Scientist: A tyrosine on a target helix lies among side chains from the binder's first and fourth helices. The target is queuine tRNA-ribosyltransferase from Bacillota: MPKNKIRYLMGVGTPGNILEGVKRGIDLFDCVMPSRNARHGHLFTKRGIININNVKYEKDDYPIDTGCGCSTCQRHSKAYIRHLLKSGEMLGMRLCVTHNLYFYNMLTADIRDSLDNGTFEQFYCRNVDLLDTRI

The starting design is an 88-residue minibinder: GPMLEMLTSIVLFRKEYGNEVTFQQMKDFVKDLVKRLRKRYPEFFPGKEDEVPEIDESLLRIVWEMWKADKDGNGEALLAMFIQSVLN

Predicted complex (target, then binder):
């Protein structure tokens, strides 16, 4: 393993090292995991799971998840991402990973909030079947 | 379903161990959670209920280092993506 990766992995804790660590983690996922997730085009939304490779998204000009704040949803349509994946472009996988990571981040924050304020049971019942529904 | 149980388990793991978890503790957590999810939700993981989880330790060490250094909340999401890759 390169010296720079060793220092990075040891978690030095400076602001620059922390930011670089987050970026490298995402970049590593792009490089090491042309992952079954991203390769299969399974993307998480507030309404369930989509397969972006489905032909119904070929001309879909909407983002993966309306209202999502991730850079993928702010800049790119389902049709564009589908095209990138069908063409074997690594950018397509990077865009998918960025979205799913953001979705998990927001969902864990929501889970944490619901546990902290005592509303987890309602949150769970509302989402347990919905989020795993394939649409 | 498996997504919400996975993410809830990860949030509770952070609450219990914080950022200063050992690599072995994280590896054991991943293995146990993957086994539990596969058995509890067989319709999502057909044929995998009794498989031994295969864990890429080099990748998990990177996720673990990110977890320890995490100040922005990305550690849970990165671990979730790692666990999902093991589940599938």
């Amino acid at each position: 393993m390169p010296k720079n990766k060793i220092r990075y992995l040891m978690g030095v804790g400076t602001p620059g090292n922390i930011l670089e660590g987050v970026k490298r983690g995402i970049d590593l996922f792009d490089c090491v995991m042309p992952s079954r997730n991203a390769r299969h085009g399974h993307l998480f939304t507030k309404r369930g799971i989509i397969n972006i490779n489905n032909v119904k998204y070929e001309k879909d000009d909407y983002p993966i998840d309306t209202g999502c704040g991730c850079s993928t949803c702010q800049r790119h349509s389902k049709a564009y991402i589908r095209h990138l994946l069908k063409s074997g472009e690594m950018l397509g996988m990077r865009l998918c990973v960025t979205h799913n990571l953001y979705f998990y981040n927001m969902l864990t924050a929501d889970i944490r909030d619901s546990l902290d304020n005592g509303t987890f049971e309602q949150f769970y019942c509302r989402n347990v079947d919905l989020l795993d529904t394939r649409i | 379903g498996p997504m919400l149980e996975m993410l809830t388990s990860i949030v509770l793991f952070r609450k219990e161990y914080g950022n200063e978890v050992t690599f072995q503790q994280m590896k054991d957590f991943v293995k146990d959670l993957v086994k539990r999810l596969r058995k509890r939700y067989p319709e999502f993981f057909p044929g995998k209920e009794d498989e031994v989880p295969e864990i890429d330790e080099s990748l998990l060490r990177i996720v673990w280092e990110m977890w320890k250094a995490d100040k922005d909340g990305n550690g849970e999401a990165l671990l979730a993506m790692f666990i999902q890759s093991v589940l599938n």

Colleague: That is the target's Tyr104. All structures and outcomes here are computed, and none is measured. Each variant is compared with the baseline, the best design so far.

Scientist: What does M6V do in the binder's first helix?

Colleague: It is predicted to impair binding. Met6 lies against target Tyr104, and the shorter valine probably cannot reach. Binder Glu76 also loses contact with target Thr108.

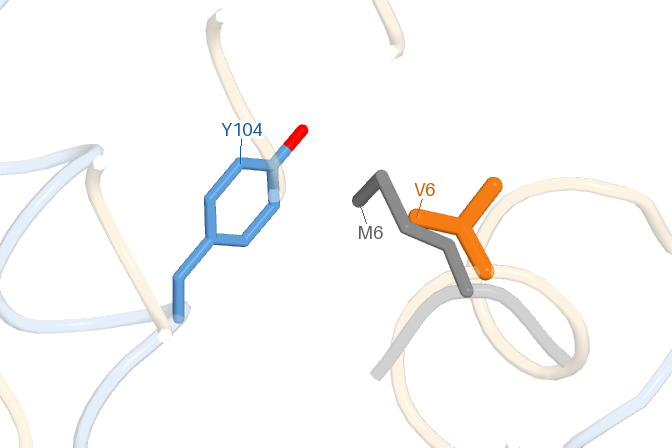
M6V beside Tyr104, with the old side chain gray, the new one orange and target residues blue. These views use one predicted model apiece and draw its polar contacts as dashes; some don't hold up in repeat predictions, and the text doesn't count them.

Scientist: And M3H/L4N/I62A/K71Y?

Colleague: That is a far poorer predicted binder, with no reliable placement. In the baseline, Met3 touches target Phe44, Tyr104, Leu107 and Leu131, while Leu4 meets target Ile111, Tyr124 and Val128. Polar replacements plausibly suit this greasy surface badly, but no swap is isolated.

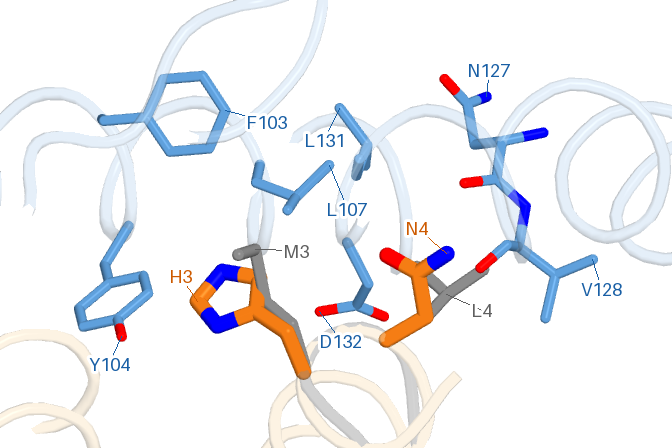
M3H/L4N laid onto the baseline pose near target Tyr104, Leu107, Val128 and Leu131.

Scientist: How about L78I, in helix four?

Colleague: It is predicted to be severely damaging. Leu78 rests against target Phe29 and Leu101, whereas isoleucine meets target Asn105 in a different pose. Branching next to the backbone may fit poorly here.

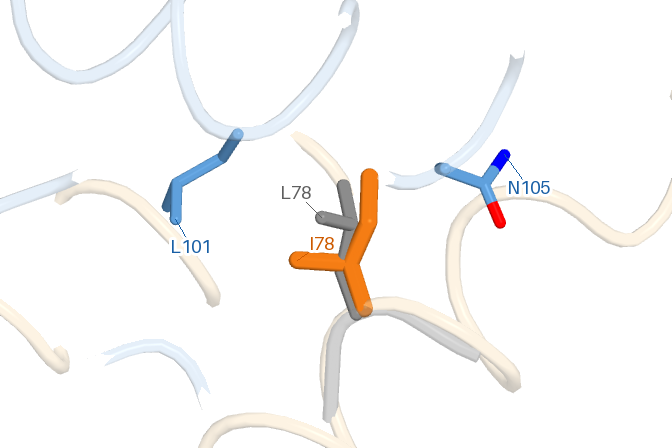
L78I near target Leu101 and Asn105, with the old binder laid onto the new pose.

Scientist: What about L4Y?

Colleague: It is predicted to impair binding greatly, and the complex becomes uncertain. Leucine nestles among target Ile111, Tyr124, Asn127 and Val128, a space probably too tight for tyrosine.

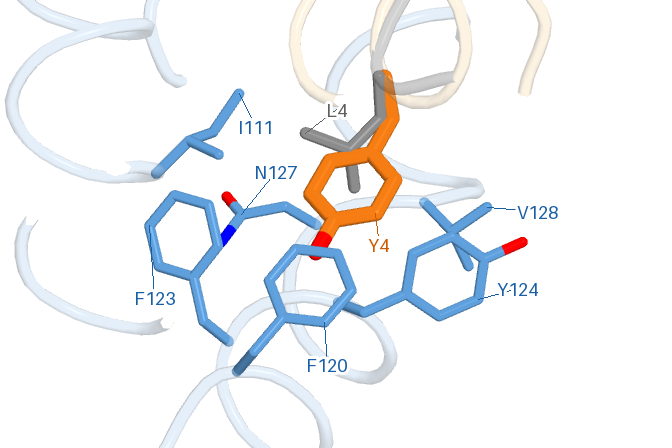
L4Y laid onto the baseline pose among target Ile111, Tyr124, Asn127 and Val128.

Scientist: How does L7N/L12I/R61K/A80R fare?

Colleague: It is a much poorer predicted binder, lacking a trustworthy pose. Binder Leu7 and Ala80 both touch target Tyr104 in the baseline, while Leu12 and Arg61 only graze the target. Polarity at 7 or bulk at 80 could be responsible.

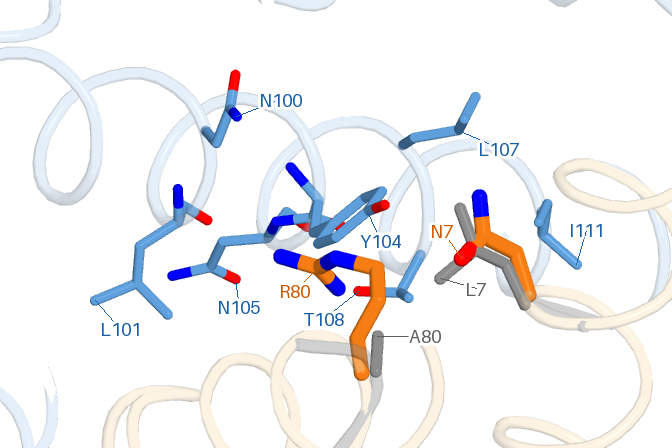
L7N/A80R laid onto the baseline pose around target Tyr104, Leu107 and Thr108.

Scientist: And L7E alone?

Colleague: That is predicted to be highly damaging, with no dependable docking. Leu7 covers target Tyr104, Leu107, Thr108 and Ile111, so glutamate would likely bury an unpaired charge.

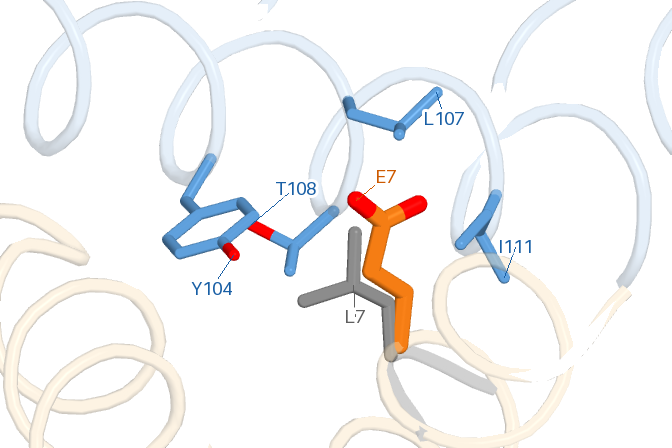
L7E laid onto the baseline pose against target Tyr104, Leu107, Thr108 and Ile111.

Scientist: What happens with K15R, further along helix one?

Colleague: Binding is predicted to be sharply impaired, and the placement is unreliable. Lys15 forms a salt bridge with target Asp116. Arginine keeps the charge, so the contacts don't explain this.

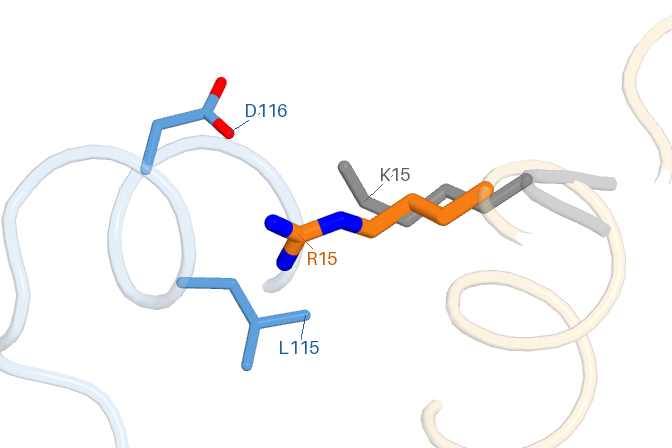
K15R near target Leu115 and Asp116.

Scientist: What of L4Y/F44L/F82V/Q84Y?

Colleague: It is a far poorer predicted binder, with no settled pose. The swaps alter binder Phe44, a loop residue touching target Asp132, and Gln84, which hydrogen-bonds to target Tyr104. L4Y may suffice to explain the result, given its effect alone.

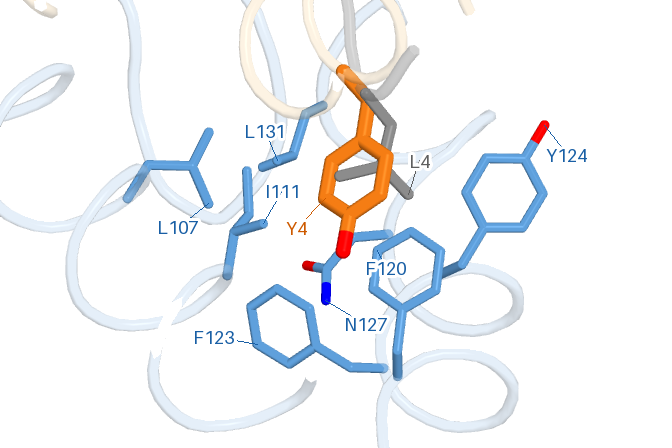
L4Y near target Ile111, Phe120, Tyr124 and Asn127.

Scientist: And Q84H, late in helix four?

Colleague: It is predicted to improve binding and becomes the baseline. Histidine keeps glutamine's contact with target Phe44 but drops the hydrogen bond to target Tyr104. Its ring may suit the aromatic neighbor, though the contacts show no clear gain.

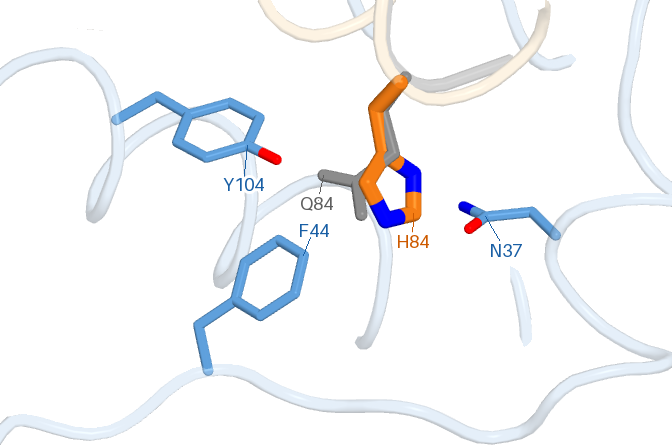
Q84H beside target Asn37, Phe44 and Tyr104.

Scientist: What does L7F do?

Colleague: It is predicted to be damaging. Phenylalanine touches the same target residues as leucine, but binder Met6 loses target Tyr104 and binder Leu4 loses target Leu107. Despite new contacts elsewhere, the ring seems to disturb its neighbors.

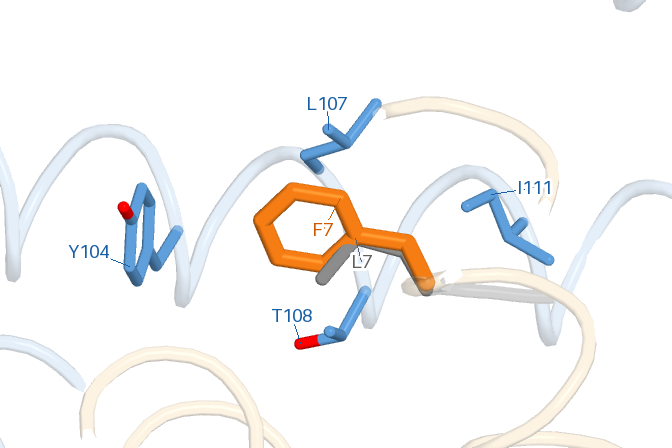
L7F against target Tyr104, Leu107, Thr108 and Ile111.

Scientist: And L78F?

Colleague: That swap is predicted to be tolerated, though it isn't kept. The ring retains leucine's contacts with target Gly25 and Leu101 and gives up Phe29. This position apparently accepts extra bulk.

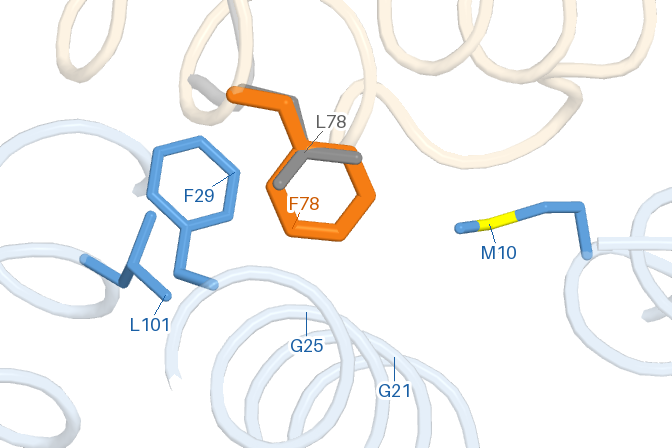
L78F near target Gly25, Phe29 and Leu101.

Scientist: How does P2V/N74E/A77G/S85D compare?

Colleague: It is predicted to be advantageous, and all its swaps enter the baseline. In a shifted pose, binder Val2 makes a backbone hydrogen bond to target Asp132, which proline merely touched. Glu74 gives up asparagine's hydrogen bond to target Asn105, while Gly77 gains one through its backbone, perhaps because losing alanine's methyl allows a closer approach. Asp85 adds contact with target Ser35 and hydrogen-bonds to the backbone of target Arg36. Binder His84 now also bonds to target Tyr104. No single swap can take the credit.

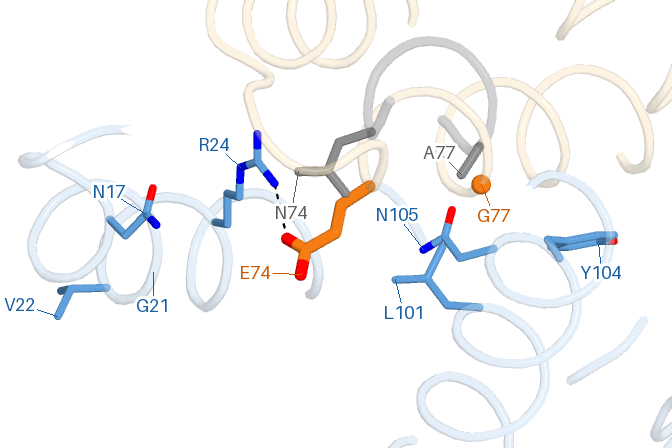
N74E/A77G near target Leu101, Tyr104 and Asn105.

Scientist: What about L12R/R14F/D72E/L78E?

Colleague: That variant is a poorer predicted binder. Its Arg12 only brushes the target, and Phe14 and Glu72 make no lasting contact. Binder Glu78 sets a charge against target Leu101, which may be costly, but the pose also moves and binder Glu76 loses its hydrogen bond to target Thr108.

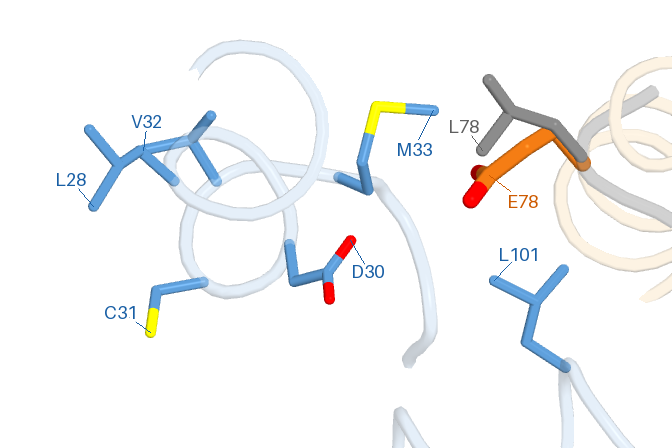
L78E near target Leu28, Met33 and Leu101.

Scientist: And L59D, in helix three?

Colleague: It is predicted to be tolerated, and the baseline stands. Leu59 has no consistent partner in this baseline. Aspartate reaches target Met33 as the pose shifts, without evident benefit.

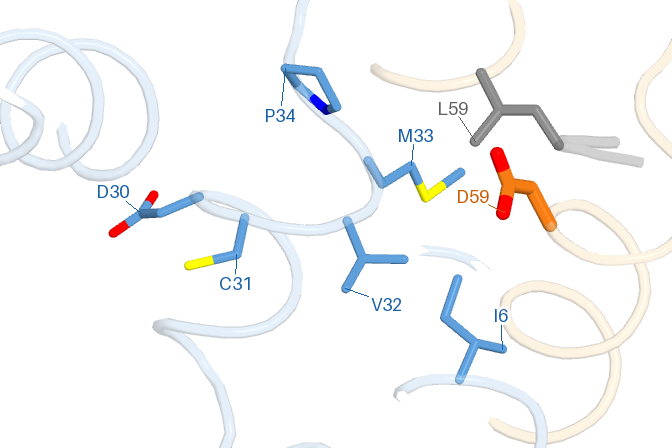
L59D near target Val32, Met33 and Pro34.

Scientist: What does K15R do on this baseline?

Colleague: Here predicted binding is about unchanged, so lysine stays. Lys15 no longer engages the target, while arginine forms a salt bridge with target Asp116, touches Leu115 and hydrogen-bonds to the Arg112 backbone. Added contacts need not help, and a swap's effect can depend on its background.

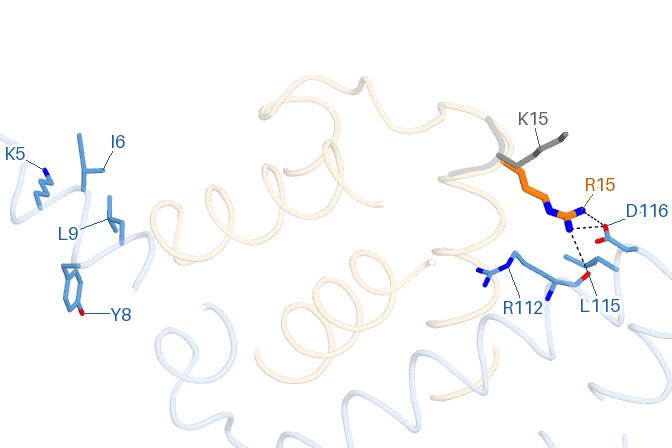
K15R beside target Arg112, Leu115 and Asp116.

Scientist: And D56N, in a loop?

Colleague: It is predicted to be neutral and isn't carried forward. Neither side chain holds a target contact, so that charge probably matters little.

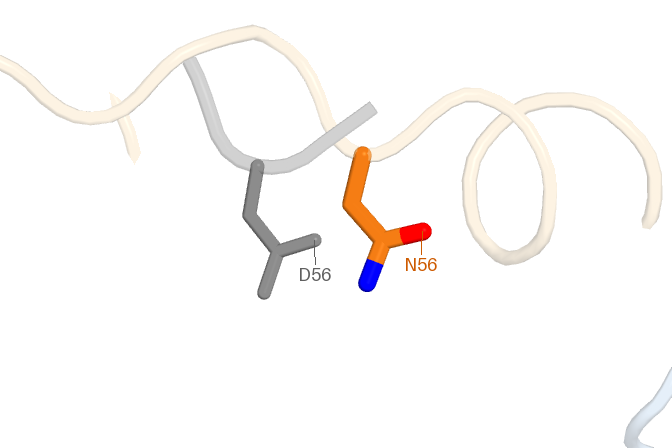
D56N, with no target residue close enough to draw.

Scientist: How about V2F/K15E/P46E/D85S?

Colleague: The combination is predicted to impair binding. Binder Phe2 keeps the backbone bond to target Asp132, and Glu15 gains a salt bridge with target Arg112. However, the pose shifts, and binder Ser85 only skims target Arg36, losing aspartate's hydrogen bond and its contact with target Ser35. That loss may matter, though it isn't isolated.

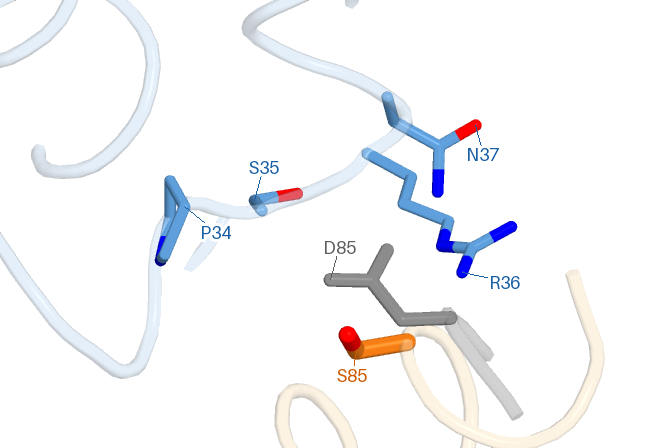
D85S beside target Pro34, Ser35, Arg36 and Asn37.

Scientist: Which design is best overall?

Colleague: The one carrying P2V/N74E/A77G/Q84H/S85D. It is a far better predicted binder than the start, with a confidently modelled interface: GVMLEMLTSIVLFRKEYGNEVTFQQMKDFVKDLVKRLRKRYPEFFPGKEDEVPEIDESLLRIVWEMWKADKDGEGEGLLAMFIHDVLN

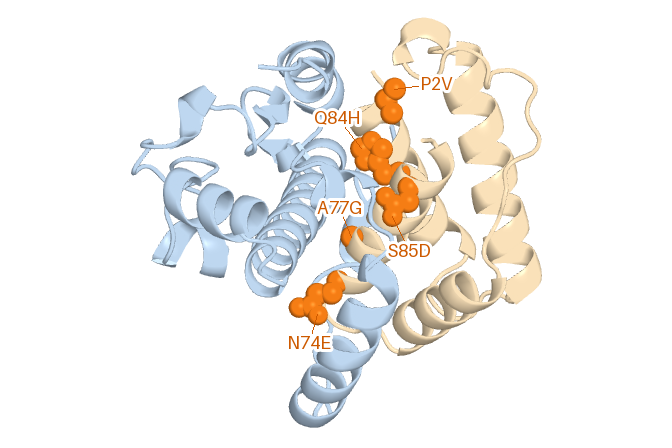
The final complex, with the target pale blue, the binder pale orange and side chains that differ from the start as orange spheres.

Scientist: So what does this target want from a binder?

Colleague: The predictions favor a snug hydrophobic stripe on helix one, with Met3, Leu4, Met6 and Leu7 covering the target surface around Tyr104, Leu107, Ile111 and Val128. Helix four adds Ala80 and Met81 against target Tyr104, His84 against target Phe44, and a Glu76 salt bridge to target Arg112. Val2, Glu74, Gly77 and Asp85 are favored as a set, accompanied by hydrogen bonds to target Asp132, Asn105 and Arg36.

In the binder, the predictions argue against tyrosine at 4, shortening to valine at 6, a charge or phenylalanine at 7, and isoleucine at 78, where leucine or phenylalanine serves. On the final baseline, single swaps at 15, 56 and 59 make little predicted difference.